The target is a fibroblast growth factor from stony corals (Scleractinia).

Target sequence: MISCNKSLTSRWGFYLQIDEQGNVHGVREKDDYCVFEMKTTDFAKVTIRGLQSNAYFAMNDRGNLYTTDTQNPSCIWKEIHHTDGYNYYESDQHNGFFLALKRRGDPKNGRETALGQVSCAFLVTTITHNAT

Starting minibinder sequence: SEKRYLIQILEQNIEFLQLPEITEKQLKEAAKSFEQVREFFKKKSINVDNVIKALKKYPSLSEKEREEVIQELQNLKEKLKQ

Predicted structure:
């Protein structure tokens, strides 16, 4: 299988980013820190790793969205597809805590999230040079 | 859009079927999930019954059977893109 890199655009219009320091942002202009490998680990479950940062999105039990360079169970997300084409990513360890950006582009605490919120909706686009 | 949703469902199953090991429980989850979207595919004139039947070949799928289902999913994805 030819590798397919992904970008995630929040419904607010931000590109999801893990910067060179491992911090999570929503940014208006896509750069190399907005490119992710989404790897299937189980049916409908993925890890999300920044290709440039080499860091995984993770969620803790206090609802803090963070990043780590060591893959562990906190890095597993349930991938939920919606019929309008937006996707939602729910922490596998912490039911009800979603990957989310606030309206201004800052990360949102998982305790404040719920399925169907605009803050949790992402459009996923494949970025490839040689894949079909 | 609904087309994008369905393409992502097909891709999800293709990725799933490439895992090194697939348990009977995982096959049941995949089959149940695919059953729930049958009518969406039918609205696009795409019949997914063969995929569902293949996912229900418990307790496991051989490597050859997985490759056959992956090829069918890829064919359906190409049909949907047209």
């Amino acid at each position: 299988m030819i590798s397919c890199n992904k970008s995630l655009t929040s419904r607010w219009g931000f590109y999801l980013q893990i910067d060179e320091q491992g911090n999570v942002h929503g940014v208006r202009e896509k750069d190399d820190y907005c490119v992710f490998e989404m790897k299937t680990t189980d049916f409908a479950k993925v890890t999300i790793r920044g290709l440039q940062s080499n860091a995984y999105f993770a969620m803790n039990d206090r609802g803090n969205l963070y990043t780590t360079d060591t893959q562990n169970p906190s890095c597993i997300w349930k991938e939920i597809h919606h019929t309008d084409g937006y996707n939602y990513y729910e922490s596998d360890q912490h039911n009800g805590f979603f990957l989310a950006l606030k309206r201004r582009g800052d990360p949102k605490n998982g305790r404040e999230t719920a399925l169907g919120q605009v803050s949790c909706a992402f459009l996923v686009t494949t970025i490839t040079h040689n894949a079909t | 859009s609904e087309k994008r949703y369905l393409i992502q469902i097909l891709e999800q199953n293709i990725e799933f079927l490439q895992l090194p090991e697939i348990t009977e429980k995982q096959l049941k989850e995949a089959a149940k999930s695919f059953e729930q979207v049958r009518e969406f595919f039918k609205k696009k004139s795409i019949n997914v019954d063969n995929v569902i039947k293949a996912l229900k070949k418990y307790p496991s799928l051989s490597e050859k059977e997985r490759e056959e289902v992956i090829q069918e999913l890829q064919n359906l994805k190409e049909k949907l893109k047209q």

All structures and binding outcomes here are computational predictions, and none has been measured.

What do E29R and F34M do in the binder's second helix, where Glu29 lies near the target's like-charged Asp42 and Phe34 makes no lasting contact? They are predicted to be helpful, and this mutant becomes the reference, the design that further changes are built on and compared with. Arg29 forms a salt bridge with target Asp42, rests against target Phe43 and hydrogen-bonds to its backbone, despite nearing target Lys45. Turning repulsion into attraction probably helps, though Met34 may contribute.

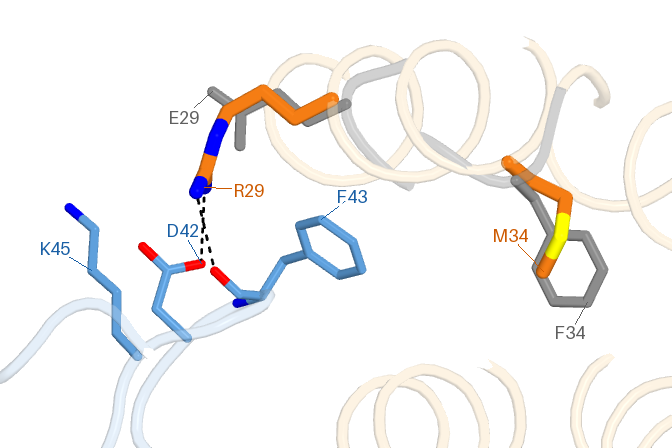
E29R and F34M near target Asp42, Phe43 and Lys45, with old side chains gray, new ones orange and target residues blue. Each close-up shows one of several predicted models, with close polar atoms joined by dashes; the text follows the consensus of the predictions, so the two can differ.

In the binder's first helix, Tyr5 lies against target His81, His82 and Thr83, Ile9 grazes His81, and Gln18 has no steady partner, so how do Y5E, I9K and Q18N fare? The prediction is that they are very harmful. No reliable binding arrangement emerges, perhaps because two charges replace uncharged side chains beside target His81.

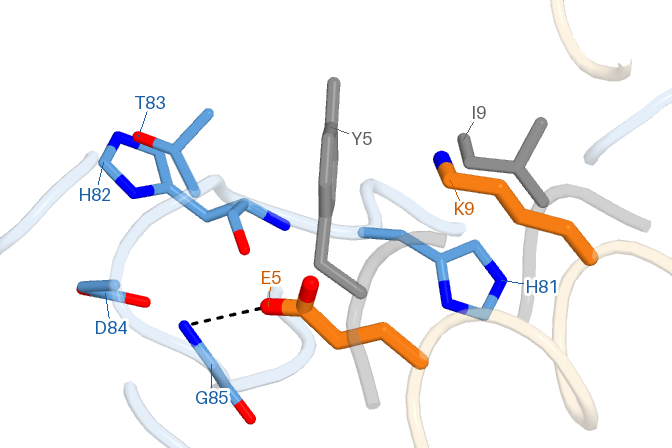
Y5E and I9K beside target His81, His82 and Thr83.

What if Q18D changes the binder's unengaged Gln18 while R29Y replaces the arginine that holds target Asp42 and Phe43? This pair is predicted to be severely harmful. The binder cannot be placed with confidence, and a plausible cause is that tyrosine cannot supply the salt bridge.

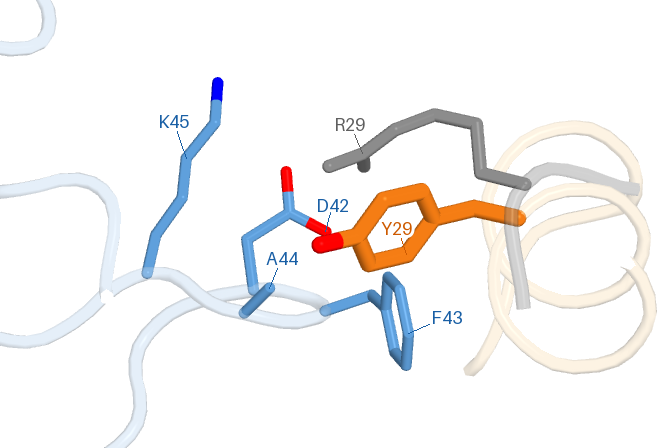
R29Y overlaid on the reference pose, near target Asp42, Phe43 and Lys45.

How does R29V, at that same salt bridge, fare with S1Y, which alters a binder loop residue bonded backbone to backbone with target Asp84? Together they are predicted to be very harmful. Val29 touches only target Phe43, Tyr1 merely brushes the target's Thr83 to Gly85, and several other contacts disappear. The missing charge pair is probably part of the cost.

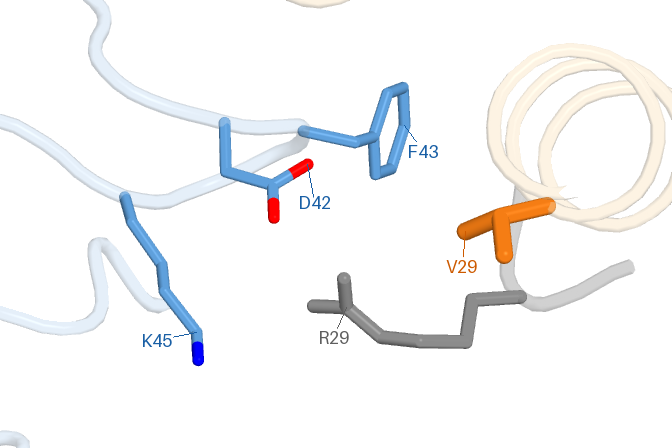
R29V with target Asp42, Phe43 and Lys45.

Binder Glu2 shares a backbone hydrogen bond with target Thr83, and Ser33 sits against target Phe43, so what follows from E2Y and S33P? The predicted effect is strongly harmful. Pro33 still meets target Phe43, but Tyr2 finds no stable contact. Proline may strain the second helix, although the lost hydrogen bond could also matter.

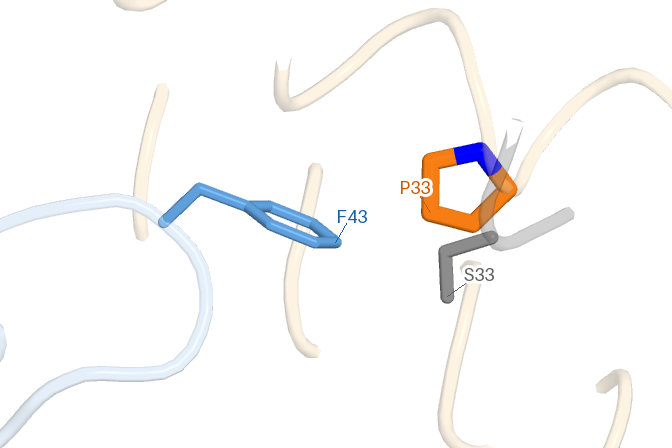
S33P next to target Phe43.

What comes of Q8A and E15L in the first helix, where Gln8 touches target His81 and hydrogen-bonds to target Asn87, and Glu15 hydrogen-bonds to target Thr40? They are predicted to be highly harmful, leaving no trustworthy model of the complex. Neither new side chain can form hydrogen bonds, which may be the reason, but their effects cannot be separated.

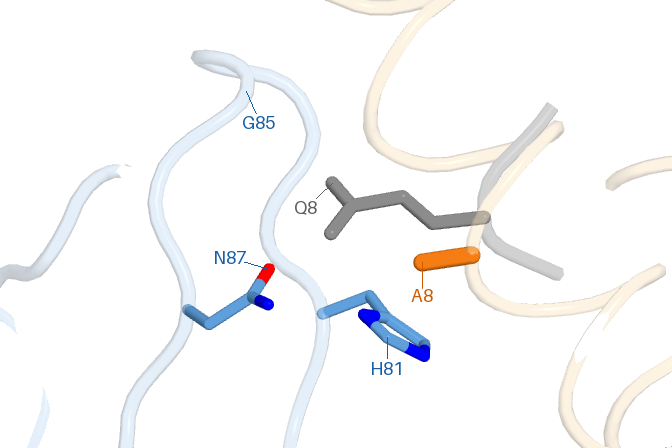
Q8A overlaid on the reference pose, near target His81, Gly85 and Asn87.

How does the binder respond to Y5L, at the tyrosine spanning the target's His81 to Thr83, with E15R, at the glutamate on target Thr40? The combination is predicted to be very harmful. Arg15 keeps the Thr40 bond, reaches target Ile2 and forms a salt bridge with target Glu79. Leu5 misses target His82, and binder Ser1 and Arg4 lose contacts. Leucine may fit poorly, but the contacts do not clearly explain so large a drop.

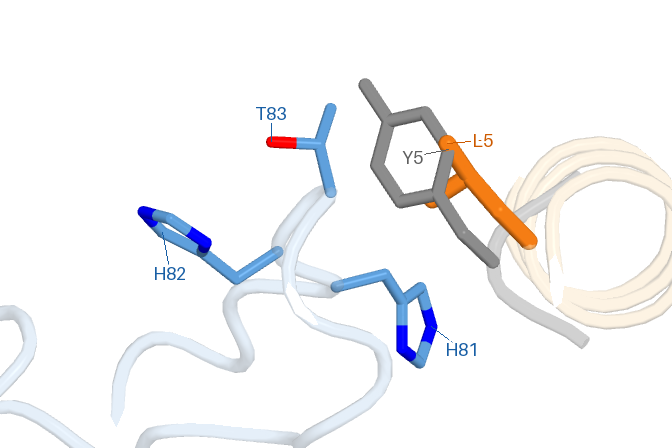
Y5L against target His81, His82 and Thr83.

Binder Asn13 only skims target Phe43, while Ser33 rests on it from the other helix, so what do N13A and S33I bring? These changes are predicted to be helpful, and both enter the reference. Ala13, Ile33 and now Met34 all press against that target ring, although Ser1 and Arg4 lose contacts. A more hydrophobic pocket around the ring is the likely gain.

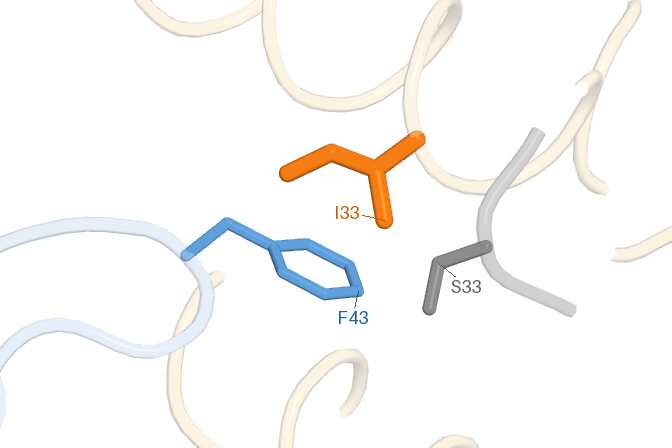
S33I beside target Phe43.

What happens with E15M and F16Y, given that binder Glu15 bonds to target Thr40 near the like-charged Glu79, and binder Phe16 covers target Asp42 and Phe43? A very harmful effect is predicted, with no dependable placement of the binder. Losing the polar side chain at position 15 may contribute, but there are no reliable contacts to confirm it.

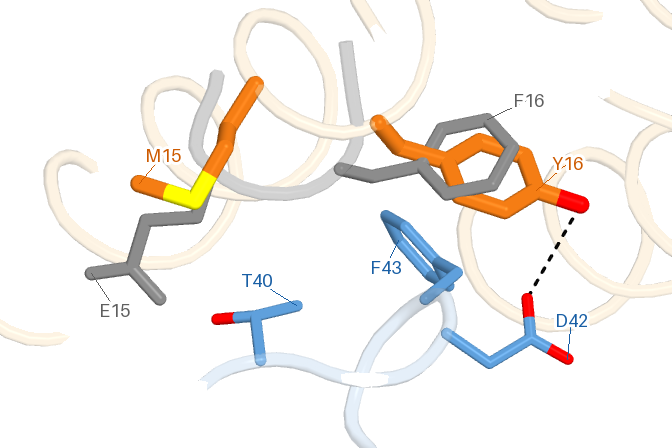
E15M and F16Y near target Thr40, Asp42 and Phe43.

And if F16Y comes instead with S1G and I33V, where binder Ser1 grazes target Thr83 and Ile33 leans on target Phe43? This set is also predicted to be severely harmful, and the binding arrangement is uncertain. A smaller valine and an added hydroxyl might together disturb the pocket around target Phe43.

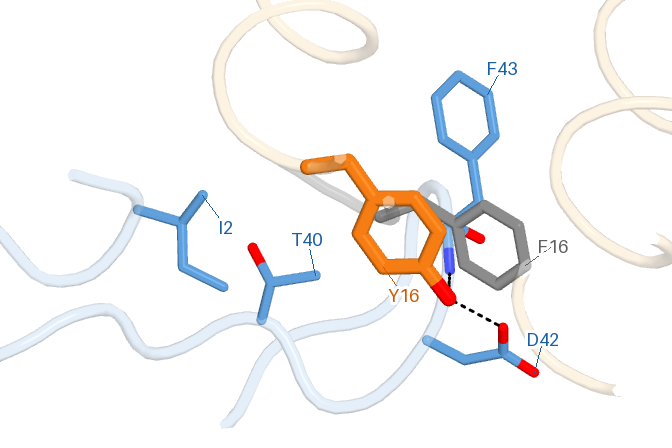
F16Y with target Thr40, Asp42 and Phe43.

What about E15R, R29P and A30L, at binder residues that contact target Thr40, Asp42 and Phe43, respectively? The three are predicted to be strongly harmful. Arg15 pairs with target Glu79, and Pro29 and Leu30 touch target Phe43, but the Asp42 salt bridge is gone and binder Ala13 and Met34 leave the ring. Proline may distort the helix, and leucine may crowd the pocket.

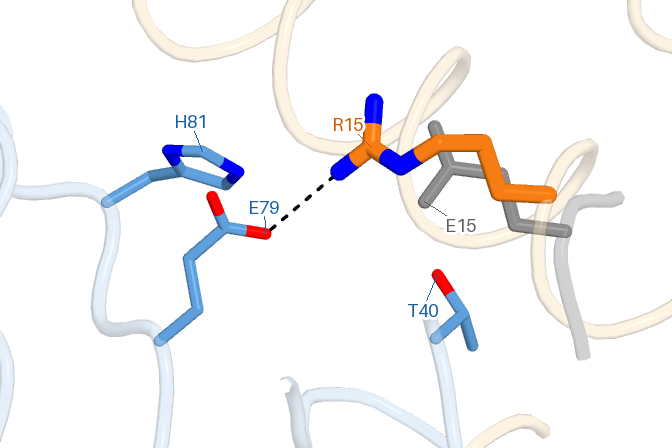
E15R near target Thr40, Glu79 and His81.

Binder Tyr5 now touches target His81 and Thr83, Gln8 touches target His81, and Glu15 bonds to target Thr40, so how do Y5V, Q8K and E15R turn out? They are predicted to be helpful, and the mutant becomes the reference. Val5 contacts the target's His81, His82 and Thr83, and Lys8 stays on His81. Arg15 keeps the Thr40 bond and turns repulsion from target Glu79 into a salt bridge. That plausibly helps, but E15R also appears in two much poorer mutants, so its companions matter.

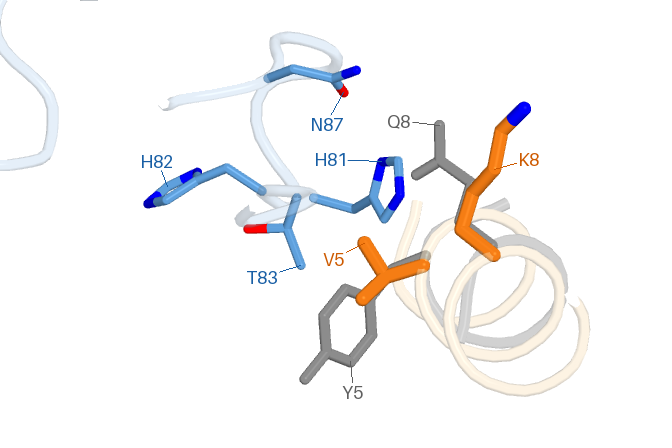
Y5V and Q8K by target His81, His82, Thr83 and Asn87.

What is the effect of R4F and K8R in the first helix, where Arg4 hardly reaches target Gly85 and Lys8 lies along target His81? The pair is predicted to be harmless, with no clear gain, so the reference stays. Phe4 has no steady contact, Arg8 remains on target His81, and new contacts form with the target's Met1 and Ile2. Position 4 seems peripheral, and arginine probably stands in for lysine.

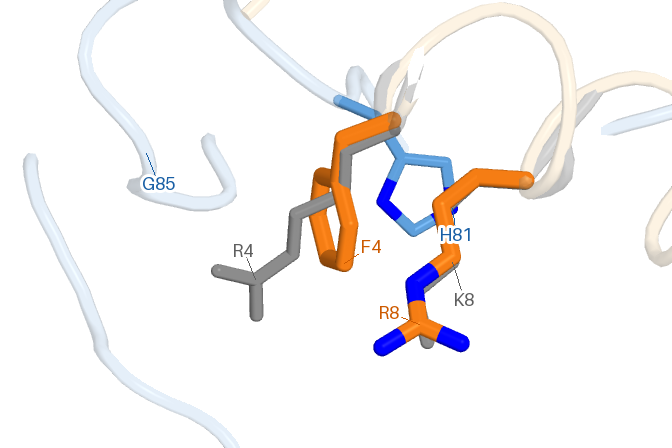
R4F and K8R near target His81 and Gly85.

How do K8S and R29V fare, shortening the binder side chains on target His81 and Asp42? They are predicted to be harmful. Ser8 keeps its contact with target His81 and adds a hydrogen bond, but Val29 loses steady contact with the target, and binder Gln26 loses its bond to the backbone of target Thr41. Removing Arg29 is the likelier cause.

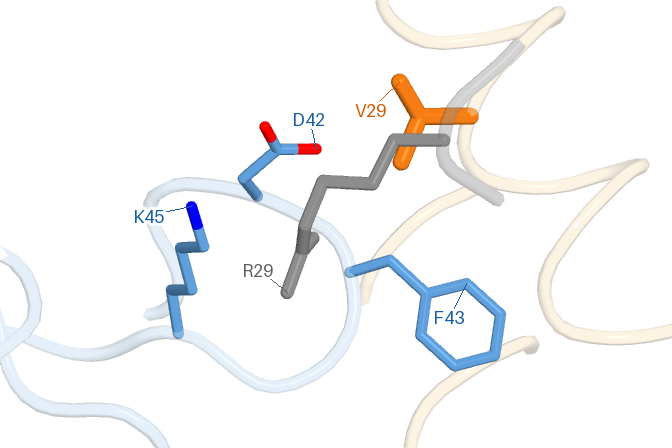
R29V beside target Asp42, Phe43 and Lys45.

With binder Arg15 holding target Thr40 and Glu79, and Phe16 lying on target Asp42 and Phe43, what do R15M and F16Y do? The predicted result is very harmful. Tyr16 keeps both contacts, but Met15 only brushes target Thr40, and binder Val5, Gln12 and Leu19 each give up an interaction. Losing the polar anchor may loosen the first helix.

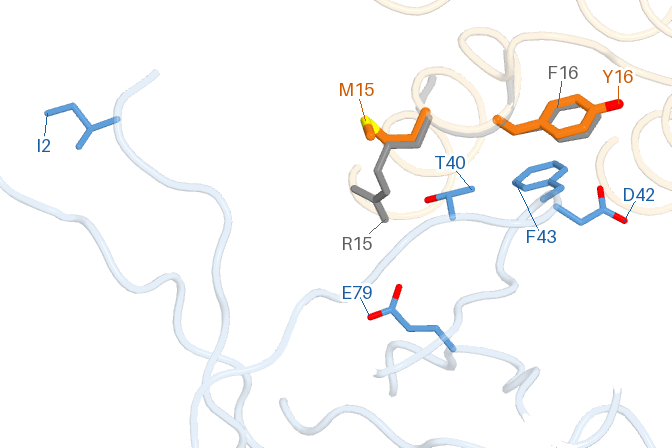
R15M and F16Y among target Thr40, Asp42, Phe43 and Glu79.

Binder Gln12 touches target Ala44 and hydrogen-bonds to target Glu79 and His81, so what results from Q12M together with F16H, at the ring beside target Phe43? These changes are predicted to be highly harmful, and no convincing complex emerges. Methionine cannot reproduce those hydrogen bonds, and histidine is more polar than phenylalanine, so either could be responsible.

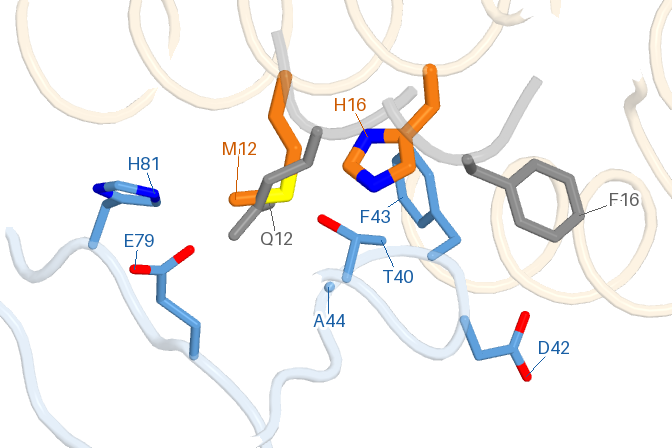
Q12M and F16H near target Phe43, Ala44, Glu79 and His81.

What if F16Y is paired with R15D, reversing the binder charge that faces target Thr40 and Glu79? The pair is predicted to be harmless, and the reference is unchanged. Asp15 rests on target Thr40 without the hydrogen bond or salt bridge, and Tyr16 stays on target Asp42 and Phe43. Tyrosine can thus be tolerated, and this salt bridge appears dispensable. The contacts do not fully explain why aspartate fares so much better than methionine.

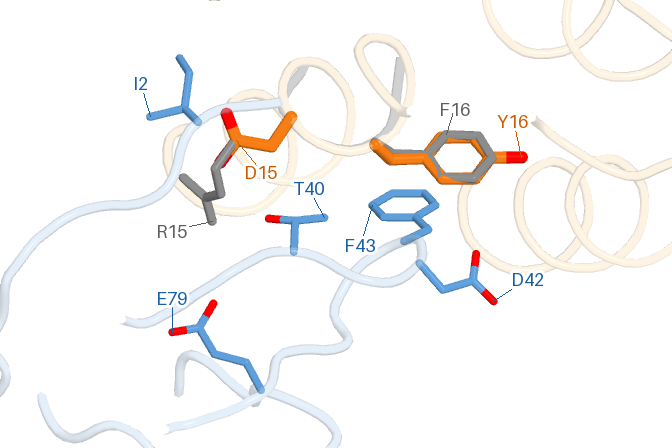
R15D and F16Y among target Thr40, Asp42, Phe43 and Glu79.

The best design overall carries Y5V, Q8K, N13A, E15R, E29R, S33I and F34M. It is predicted to bind far better than the start, with a confidently modelled interface.

Final sequence: SEKRVLIKILEQAIRFLQLPEITEKQLKRAAKIMEQVREFFKKKSINVDNVIKALKKYPSLSEKEREEVIQELQNLKEKLKQ

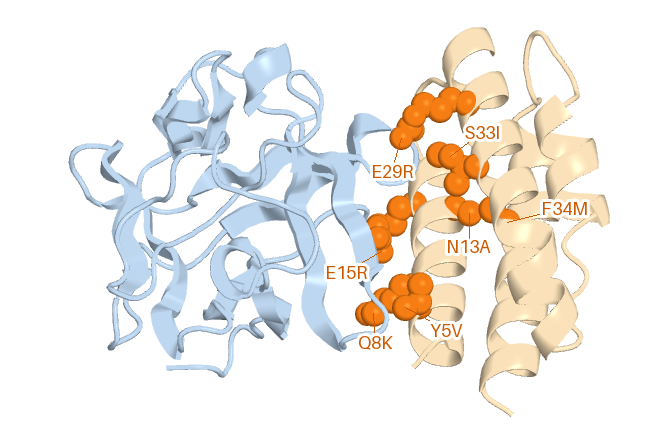
The final complex, with the target pale blue, the binder pale orange and side chains that differ from the start as orange spheres.

The predictions favor a binder that surrounds target Phe43 with hydrophobic side chains: small Ala13 and Ala30, and larger Phe16, Ile33 and Met34. They also favor Arg29 opposite target Asp42, since every mutant replacing it fares worse, though always alongside other changes. Nearby, binder Leu19 and Gln26 cover the target's Thr40 to Asp42.

Along the binder's first helix, the favored pattern is compact Val5 on the target's His81 to Thr83, lysine or arginine at position 8, and hydrogen-bonding Gln12 facing target Glu79 and His81. Position 15 seems to suit a polar side chain against target Thr40, with either charge possible. The predictions argue against proline in the second helix, leucine or methionine at position 15, added bulk at position 30, and new charges at positions 5 and 9 together, although each warning rests on combined changes.